Target, the bacterial RNA polymerase subunit sigma-70 (possibly a single domain): MDIDFLLLQRMKRGDENAFDVFVRKYYKEILNYCNYHCPDTSTAEDLTQETFLRFFEKLSDYRYMGKTKNYLYTIAGNLCRDSYKKIRESLLEEQSLEIQDCLHPPETDELLNRLTIKAALDRLPAELREVIILYYFQELKLTEISSTLQIGLPLVKYRVKQAKTHLERLLREE

Starting design, a 72-residue minibinder: PTAQQSLRALQREYVAKMVGKSGEEFKRLLKEFAKAADRVLARHGYSPEFRKRSMDIVVRVLLRRVEKARAQ

Structure prediction before any mutation:
């Protein structure tokens, strides 16, 4: 008997305390996930809020399949990808409007030799970044990642291995 | 504007109002925010049930932002 099943039944009946319990249960986890996908914490908080709102909007249509957490990650992942596209478009537009700006932050040797973990993650192919975030930082089991991303377990294992290798290289580069 | 865009703007406004407040004034501003957020959701066509179940997350995000602003 899955504890989330009972919680979801209470939520479907409109039990306000069940919604609070649900948000408290998953909020930090979803926020941490969004933080790895966003340029700043404010954006991550917006995406976290929208993740829960979209889940609650579709609650009556949601059929419990034993993997509520995976569904939340699916929603959050879609929102993060959409946000990344909008941020990228905005940066390109600002770049075209910034003509000859000497105040643009220059890269220094210190910055080039000290990549943060987040900056290194941003340099990974999207598929590798997603599995390593879910595996190492969200601590999902490989089978949960397989279900969330709808890919086979061998491919999940392969991508985790490749992501580790790429990250080790990026973090040690001088 | 979308409901999320409107909520974001409202949250930004109330962070600025609340960061320097405490006690009863803070509670009053929080109640004001909740009423305003409910009106935003209602204007976008959300049911009373949806608005009630969604308020907890909307308030939680506000309070986290107030806390972050105070630490600066």
């Amino acid at each position: 008997m899955d504890i989330d099943f009972l919680l979801l039944q209470r939520m479907k009946r409109g039990d306000e305390n069940a919604f609070d319990v649900f948000v408290r249960k998953y909020y930090k986890e979803i926020l941490n996930y969004c933080n790895y996908h966003c340029p700043d914490t404010s954006t991550a908080e917006d995406l976290t809020q929208e993740t829960f709102l979209r889940f609650f909007e579709k609650l009556s249509d949601y059929r419990y399949m034993g993997k509520t957490k995976n569904y939340l990650y699916t929603i959050a992942g879609n929102l993060c990808r959409d946000s990344y596209k909008k941020i990228r478009e905005s940066l390109l537009e600002e770049q075209s409007l910034e003509i000859q700006d000497c105040l643009h932050p220059p890269e220094t040797d210190e910055l080039l030799n000290r990549l943060t973990i987040k900056a290194a993650l941003d340099r990974l192919p999207a598929e590798l970044r997603e599995v390593i975030i879910l595996y190492y930082f969200q601590e999902l089991k490989l089978t949960e990642i397989s279900s969330t991303l709808q890919i086979g377990l061998p491919l999940v294992k392969y991508r985790v291995k490749q992501a580790k290798t790429h990250l080790e290289r990026l973090l040690r580069e001088e | 504007p979308t409901a999320q865009q409107s909520l974001r703007a409202l949250q930004r406004e109330y962070v600025a109002k609340m960061v320097g407040k405490s006690g009863e004034e803070f509670k009053r501003l929080l109640k004001e925010f909740a009423k305003a957020a409910d009106r935003v959701l209602a204007r976008h066509g959300y049911s009373p049930e949806f608005r009630k179940r969604s308020m907890d997350i909307v308030v939680r995000v506000l309070l986290r932002r107030v806390e972050k602003a105070r630490a600066q």

The site is a helical surface of the target. Its hydrophobic part includes F19, V23, Y27, F52, L53 and F56, with the polar Q49 alongside and the acidic E16, D20, E45, D46, E50 and E57 around it. The binder's helix 3 lies across this surface, setting F50 and I57 against the hydrophobic residues. From helix 1, binder Q4, R8 and Q11 make polar contacts around target D46 and Q49. All structures and binding effects here are computed and would need testing in the laboratory.

## Step 1: A3L and R60Y

Together, A3L and R60Y are predicted to strengthen binding greatly, and both enter the running best. Binder R60, on helix 3, forms a salt bridge with target D20 but sits near the positive R24. Y60 gives up that bridge, keeps the contacts with target V23 and Y27, and rests against R24 as well. On helix 1, L3 only grazes target L53, where A3 has no lasting contact. An aromatic ring free of charge repulsion is a plausible source of the gain, but neither change is tested alone.

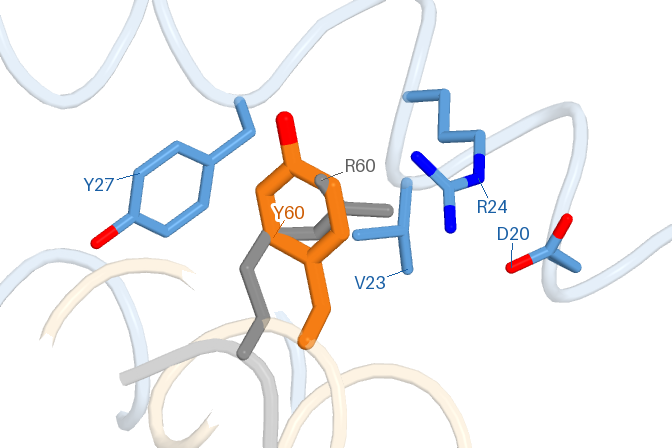
R60Y with target D20, V23, R24 and Y27, showing the old side chain in gray, the new one in orange and target residues in blue. Dashes in these pictures mark polar contacts in a single prediction; the discussion ignores those that don't recur across predictions.

## Step 2: L7A

L7A gives a much poorer predicted binder and is dropped. Binder L7, on helix 1, makes only light contact with target Q49 and L53, yet the alanine variant cannot be placed reliably on the target. The leucine may fill space that holds the binder's helices in their binding arrangement.

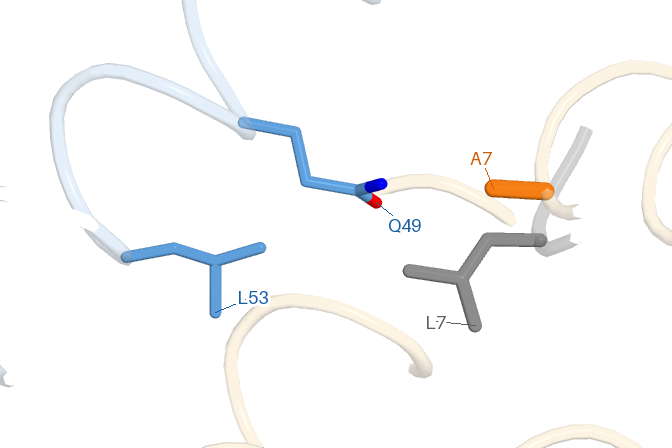
L7A beside target Q49 and L53.

## Step 3: K68H

K68H is predicted to be neutral, so the running best keeps its lysine. Near the end of helix 3, K68 forms a salt bridge with target E45, which histidine hardly reaches. Binder R65 gains contact with E45, perhaps making up for the loss.

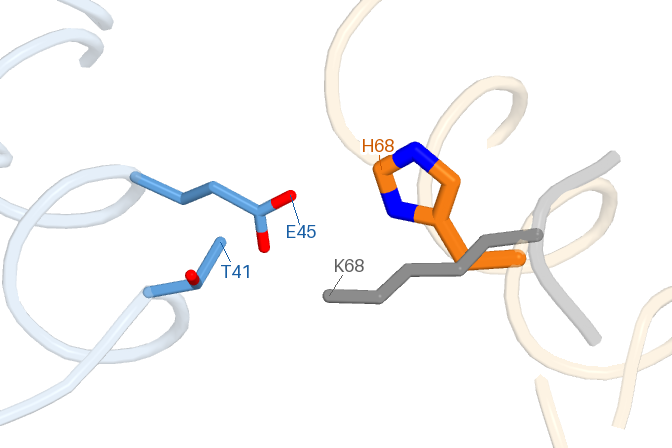
K68H with target T41 and E45.

## Step 4: F50R and S54Y

With F50R and S54Y, the modelled interface deteriorates sharply, and neither is kept. On helix 3, binder F50 lies against target L53, F56 and E57, while S54 just brushes L53 and F56. The variant has no dependable bound model. A charge beside hydrophobic residues could be responsible, as could a large ring in the space of a serine; this step cannot separate them.

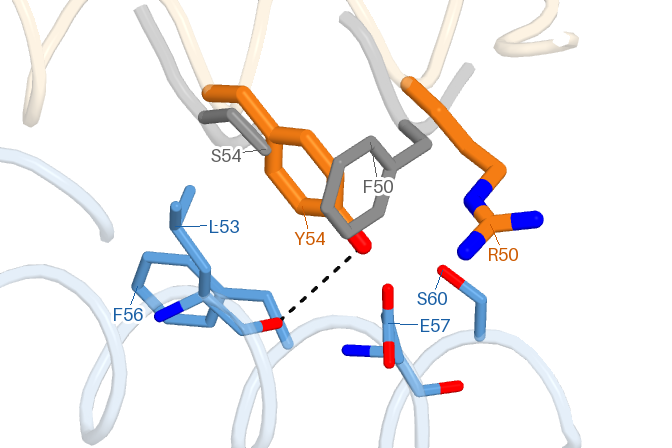
F50R and S54Y near target L53, F56, E57 and S60.

## Step 5: Q4I

Predicted binding is about the same with Q4I, which is not carried forward. Binder Q4, on helix 1, hydrogen-bonds to the backbone of target D46. Isoleucine cannot form that bond but lies against D46 and E50, apparently an even trade.

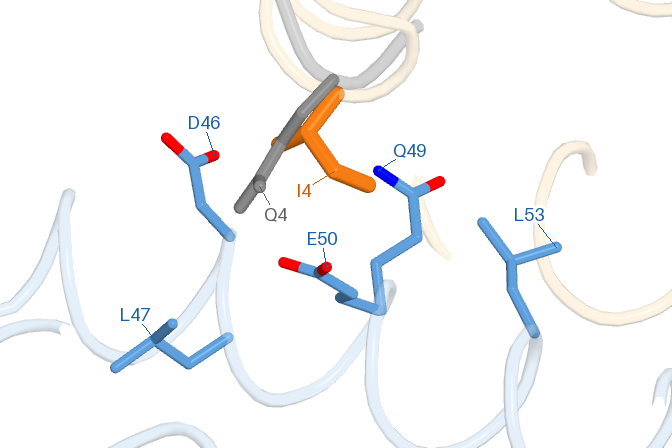
Q4I among target D46, L47, Q49, E50 and L53.

## Step 6: R53Q

R53Q leaves predicted binding essentially unchanged, and the running best stands. Binder R53, on helix 3, contacts target F19 and hydrogen-bonds to the backbone of target F56. Glutamine retains only the F19 contact, which suggests that the hydrogen bond is dispensable.

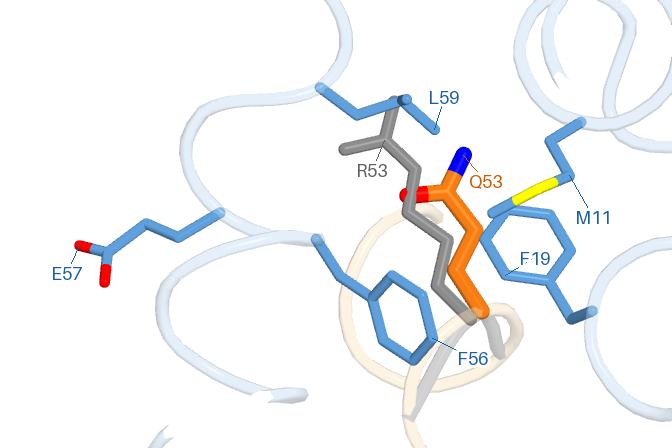
R53Q with target M11, F19, F56, E57 and L59.

## Step 7: R12D

R12D is predicted to improve binding and joins the running best. Neither residue at this helix 1 position has a persistent contact with the target, so direct contacts do not explain the result. Nearby, binder R8 gains a hydrogen bond to the backbone of target S42. An aspartate one turn away might help position R8, though that is an inference.

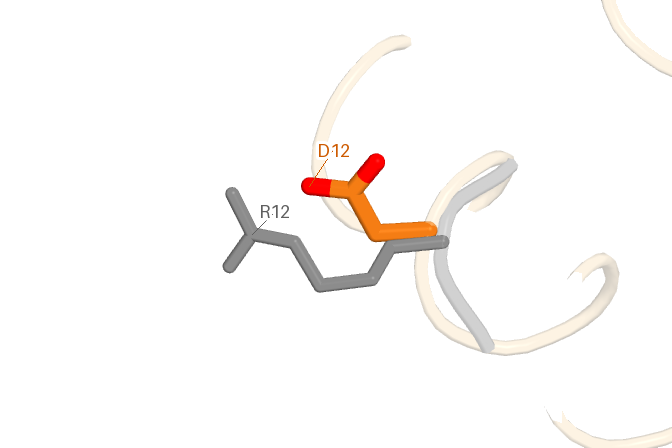
R12D on the binder, with no target residue close enough to draw.

## Step 8: V58E

V58E is predicted to be strongly deleterious, so valine stays. Binder V58, on helix 3, is only marginally in touch with target Q49 and L53, and with glutamate the binder's placement becomes uncertain. The position may be too enclosed for a carboxylate, which is costly to remove from water without a compensating partner.

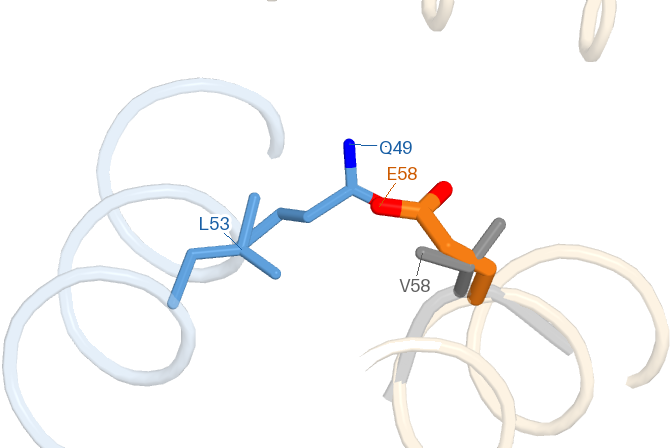
V58E laid onto the earlier design's pose, next to target Q49 and L53.

## Step 9: Q11I

The change Q11I is predicted to weaken binding severely and is set aside. Binder Q11, on helix 1, hydrogen-bonds to target Q49. Isoleucine has no polar group to do the same, and no clear bound arrangement emerges. Loss of that bond is a likely cause, although the branched shape could also fit badly.

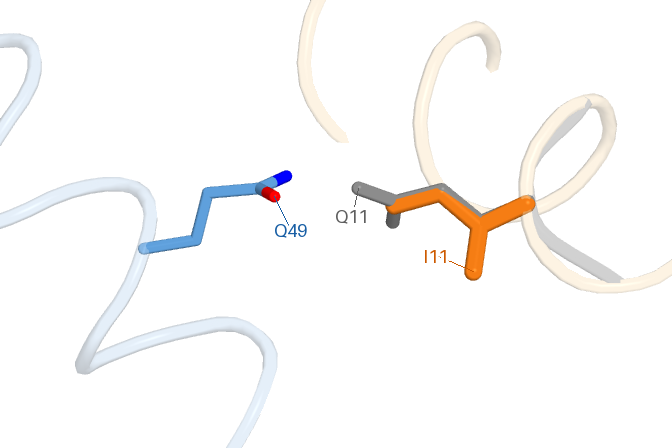
Q11I superimposed on the earlier design's pose, with target Q49.

## Step 10: I57V

I57V makes neither a better nor a poorer predicted binder, and isoleucine is retained. Binder I57 sits in the middle of the site, against target V23, Y27, Q49, F52, L53 and F56. Valine, one carbon smaller, keeps all of these except Y27, while binder D56 gains a hydrogen bond to the backbone of target D20. Either branched hydrophobic residue seems to suit this patch.

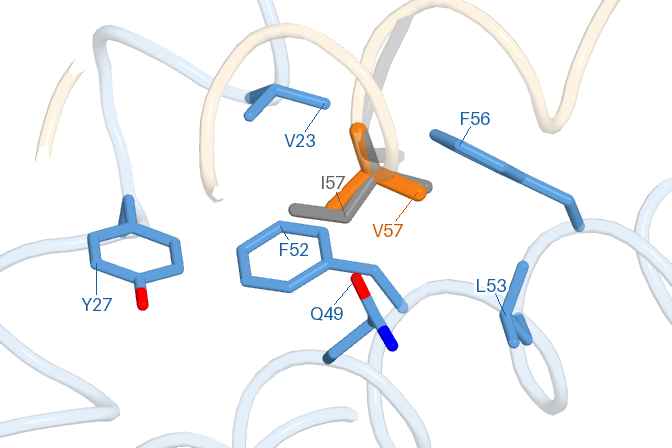
I57V amid target V23, Y27, Q49, F52, L53 and F56.

## Step 11: Y46R

The predicted effect of Y46R is neutral, and it is not adopted. In a binder loop, arginine turns the tyrosine's faint contact with target E57 into a salt bridge. Binder R53 gains contacts with target F56 and L59, but binder K52 loses its bridge to target E16 and binder I57 loses touch with target L53. These shifts may cancel.

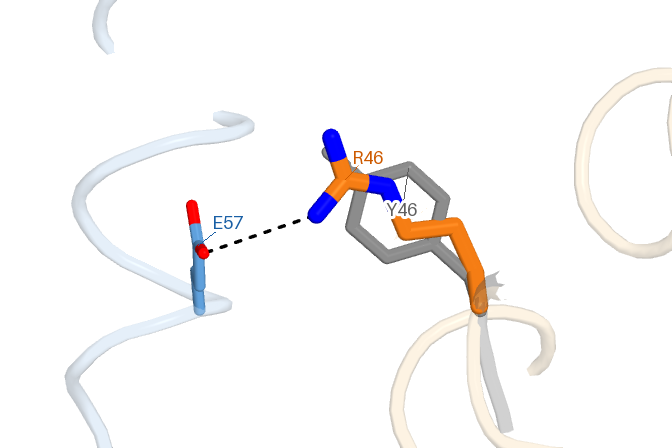
Y46R beside target E57.

## Step 12: Q4R

With Q4R the modelled interface holds level, leaving the running best as it is. Binder Q4 now hydrogen-bonds to target D46 and Q49. Arginine stays against D46 and exchanges those bonds for a salt bridge with target E50, while binder R8 loses its bond to target S42. As with isoleucine, different contacts appear to serve equally well here.

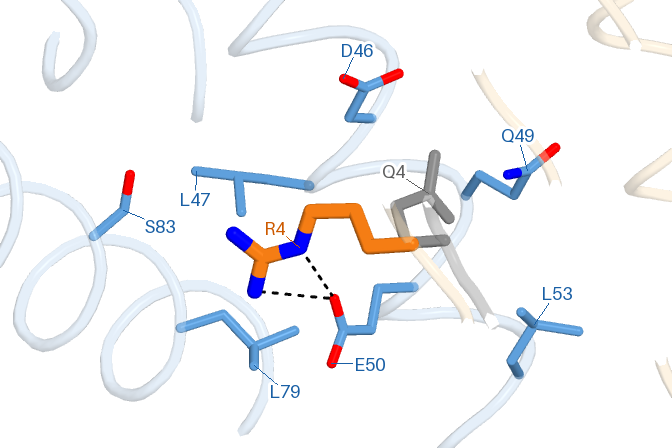
Q4R with target D46, L47, Q49, E50, L53, L79 and S83.

## Step 13: R64V

R64V is predicted to make little difference to binding and is not kept. Binder R64, on helix 3, leans on target Y27, whereas the shorter valine finds no consistent partner. Binder Y60 and V61 also contact Y27, which may make the arginine's contribution redundant.

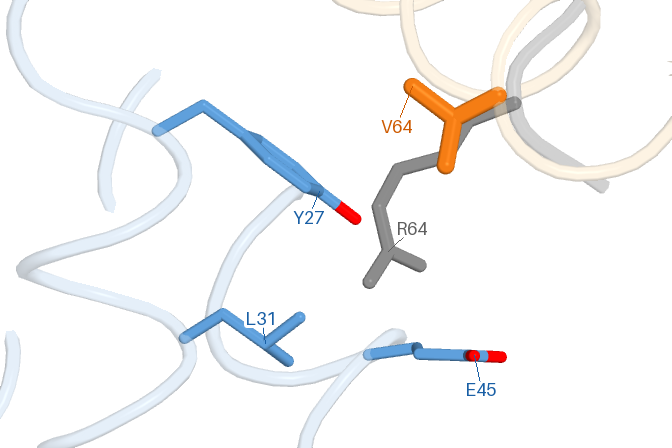
R64V near target Y27, L31 and E45.

## Step 14: Q11M

Q11M is predicted to impair binding greatly, so glutamine remains. Methionine cannot reproduce the amide's hydrogen bond to target Q49, and the complex again cannot be modelled with confidence. Since a flexible, unbranched side chain fares as poorly as isoleucine, the missing polar group looks a better explanation than branching.

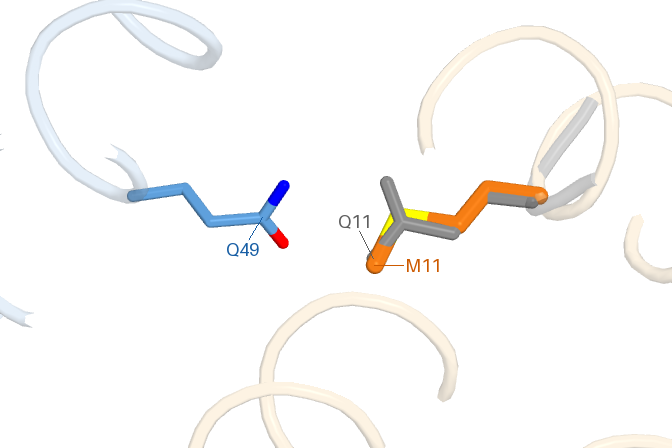
Q11M overlaid on the earlier design's pose, with target Q49.

## Step 15: D56A

D56A is predicted to be beneficial and becomes part of the running best. Binder D56, on helix 3, touches target F19 and D20, placing two negative charges close together. Alanine keeps both contacts without the charge, and binder R53 gains contact with target F56. Relief of repulsion probably explains the gain, perhaps helped by alanine's preference for helices.

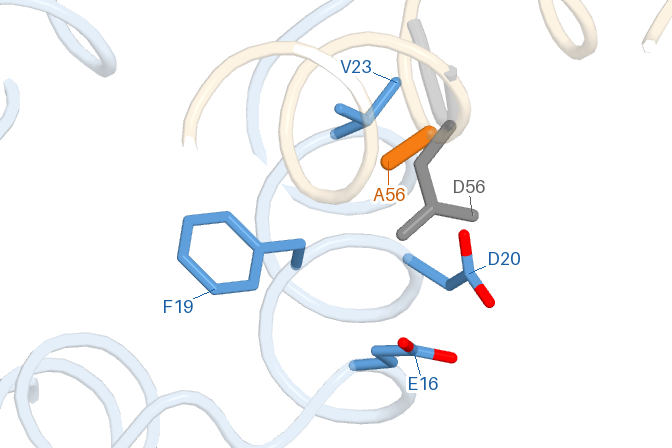
D56A with target E16, F19, D20 and V23.

## Step 16: F50A

F50A is predicted to be neutral, and the running best keeps phenylalanine. Binder F50 contacts target L53, F56 and E57, and alanine maintains none of these, so the ring seems to matter less than its contacts imply. Losing it is therefore unlikely to explain step 4 by itself. The arginine, the tyrosine at binder position 54, or both are more plausible causes.

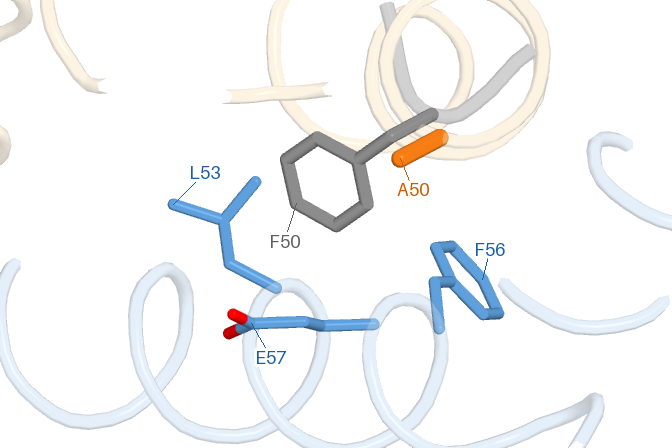
F50A beside target L53, F56 and E57.

## The overall best design

The best design carries A3L, R12D, D56A and R60Y. It is a far better predicted binder than the start, and its interface is modelled with confidence.

Final sequence: PTLQQSLRALQDEYVAKMVGKSGEEFKRLLKEFAKAADRVLARHGYSPEFRKRSMAIVVYVLLRRVEKARAQ

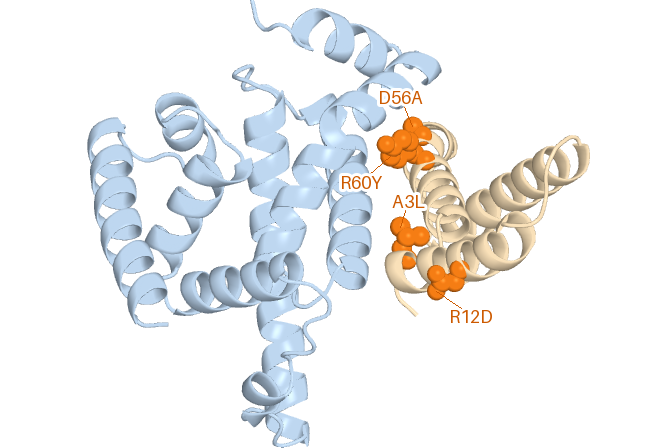
The whole final complex, with the target in pale blue, the binder in pale orange and the side chains that differ from the start as orange spheres.

## What this target wants

On binder helix 3, the predictions favor a branched hydrophobic residue at position 57, isoleucine or valine, over the patch around target V23 and F52. Beside it they favor a small, uncharged residue at 56, facing target D20. Tyrosine at 60 covers target V23, R24 and Y27, though its benefit is seen only together with leucine at 3.

On helix 1, they favor glutamine at 11 as a hydrogen-bond partner for target Q49, leucine at 7, and aspartate over arginine at 12, apparently for indirect reasons. Binder positions 4, 46, 50, 53, 64 and 68 tolerate the single changes tried, and new salt bridges to target E50 or E57 bring no net predicted gain.

The changes to avoid in the binder are shrinking L7 to alanine, placing an acid at V58, making Q11 hydrophobic, and combining arginine at 50 with tyrosine at 54. The extent of contact is a poor guide to these limits: F50 can lose its ring at no evident predicted cost, while L7 and V58, which scarcely reach the target, are best left as they are.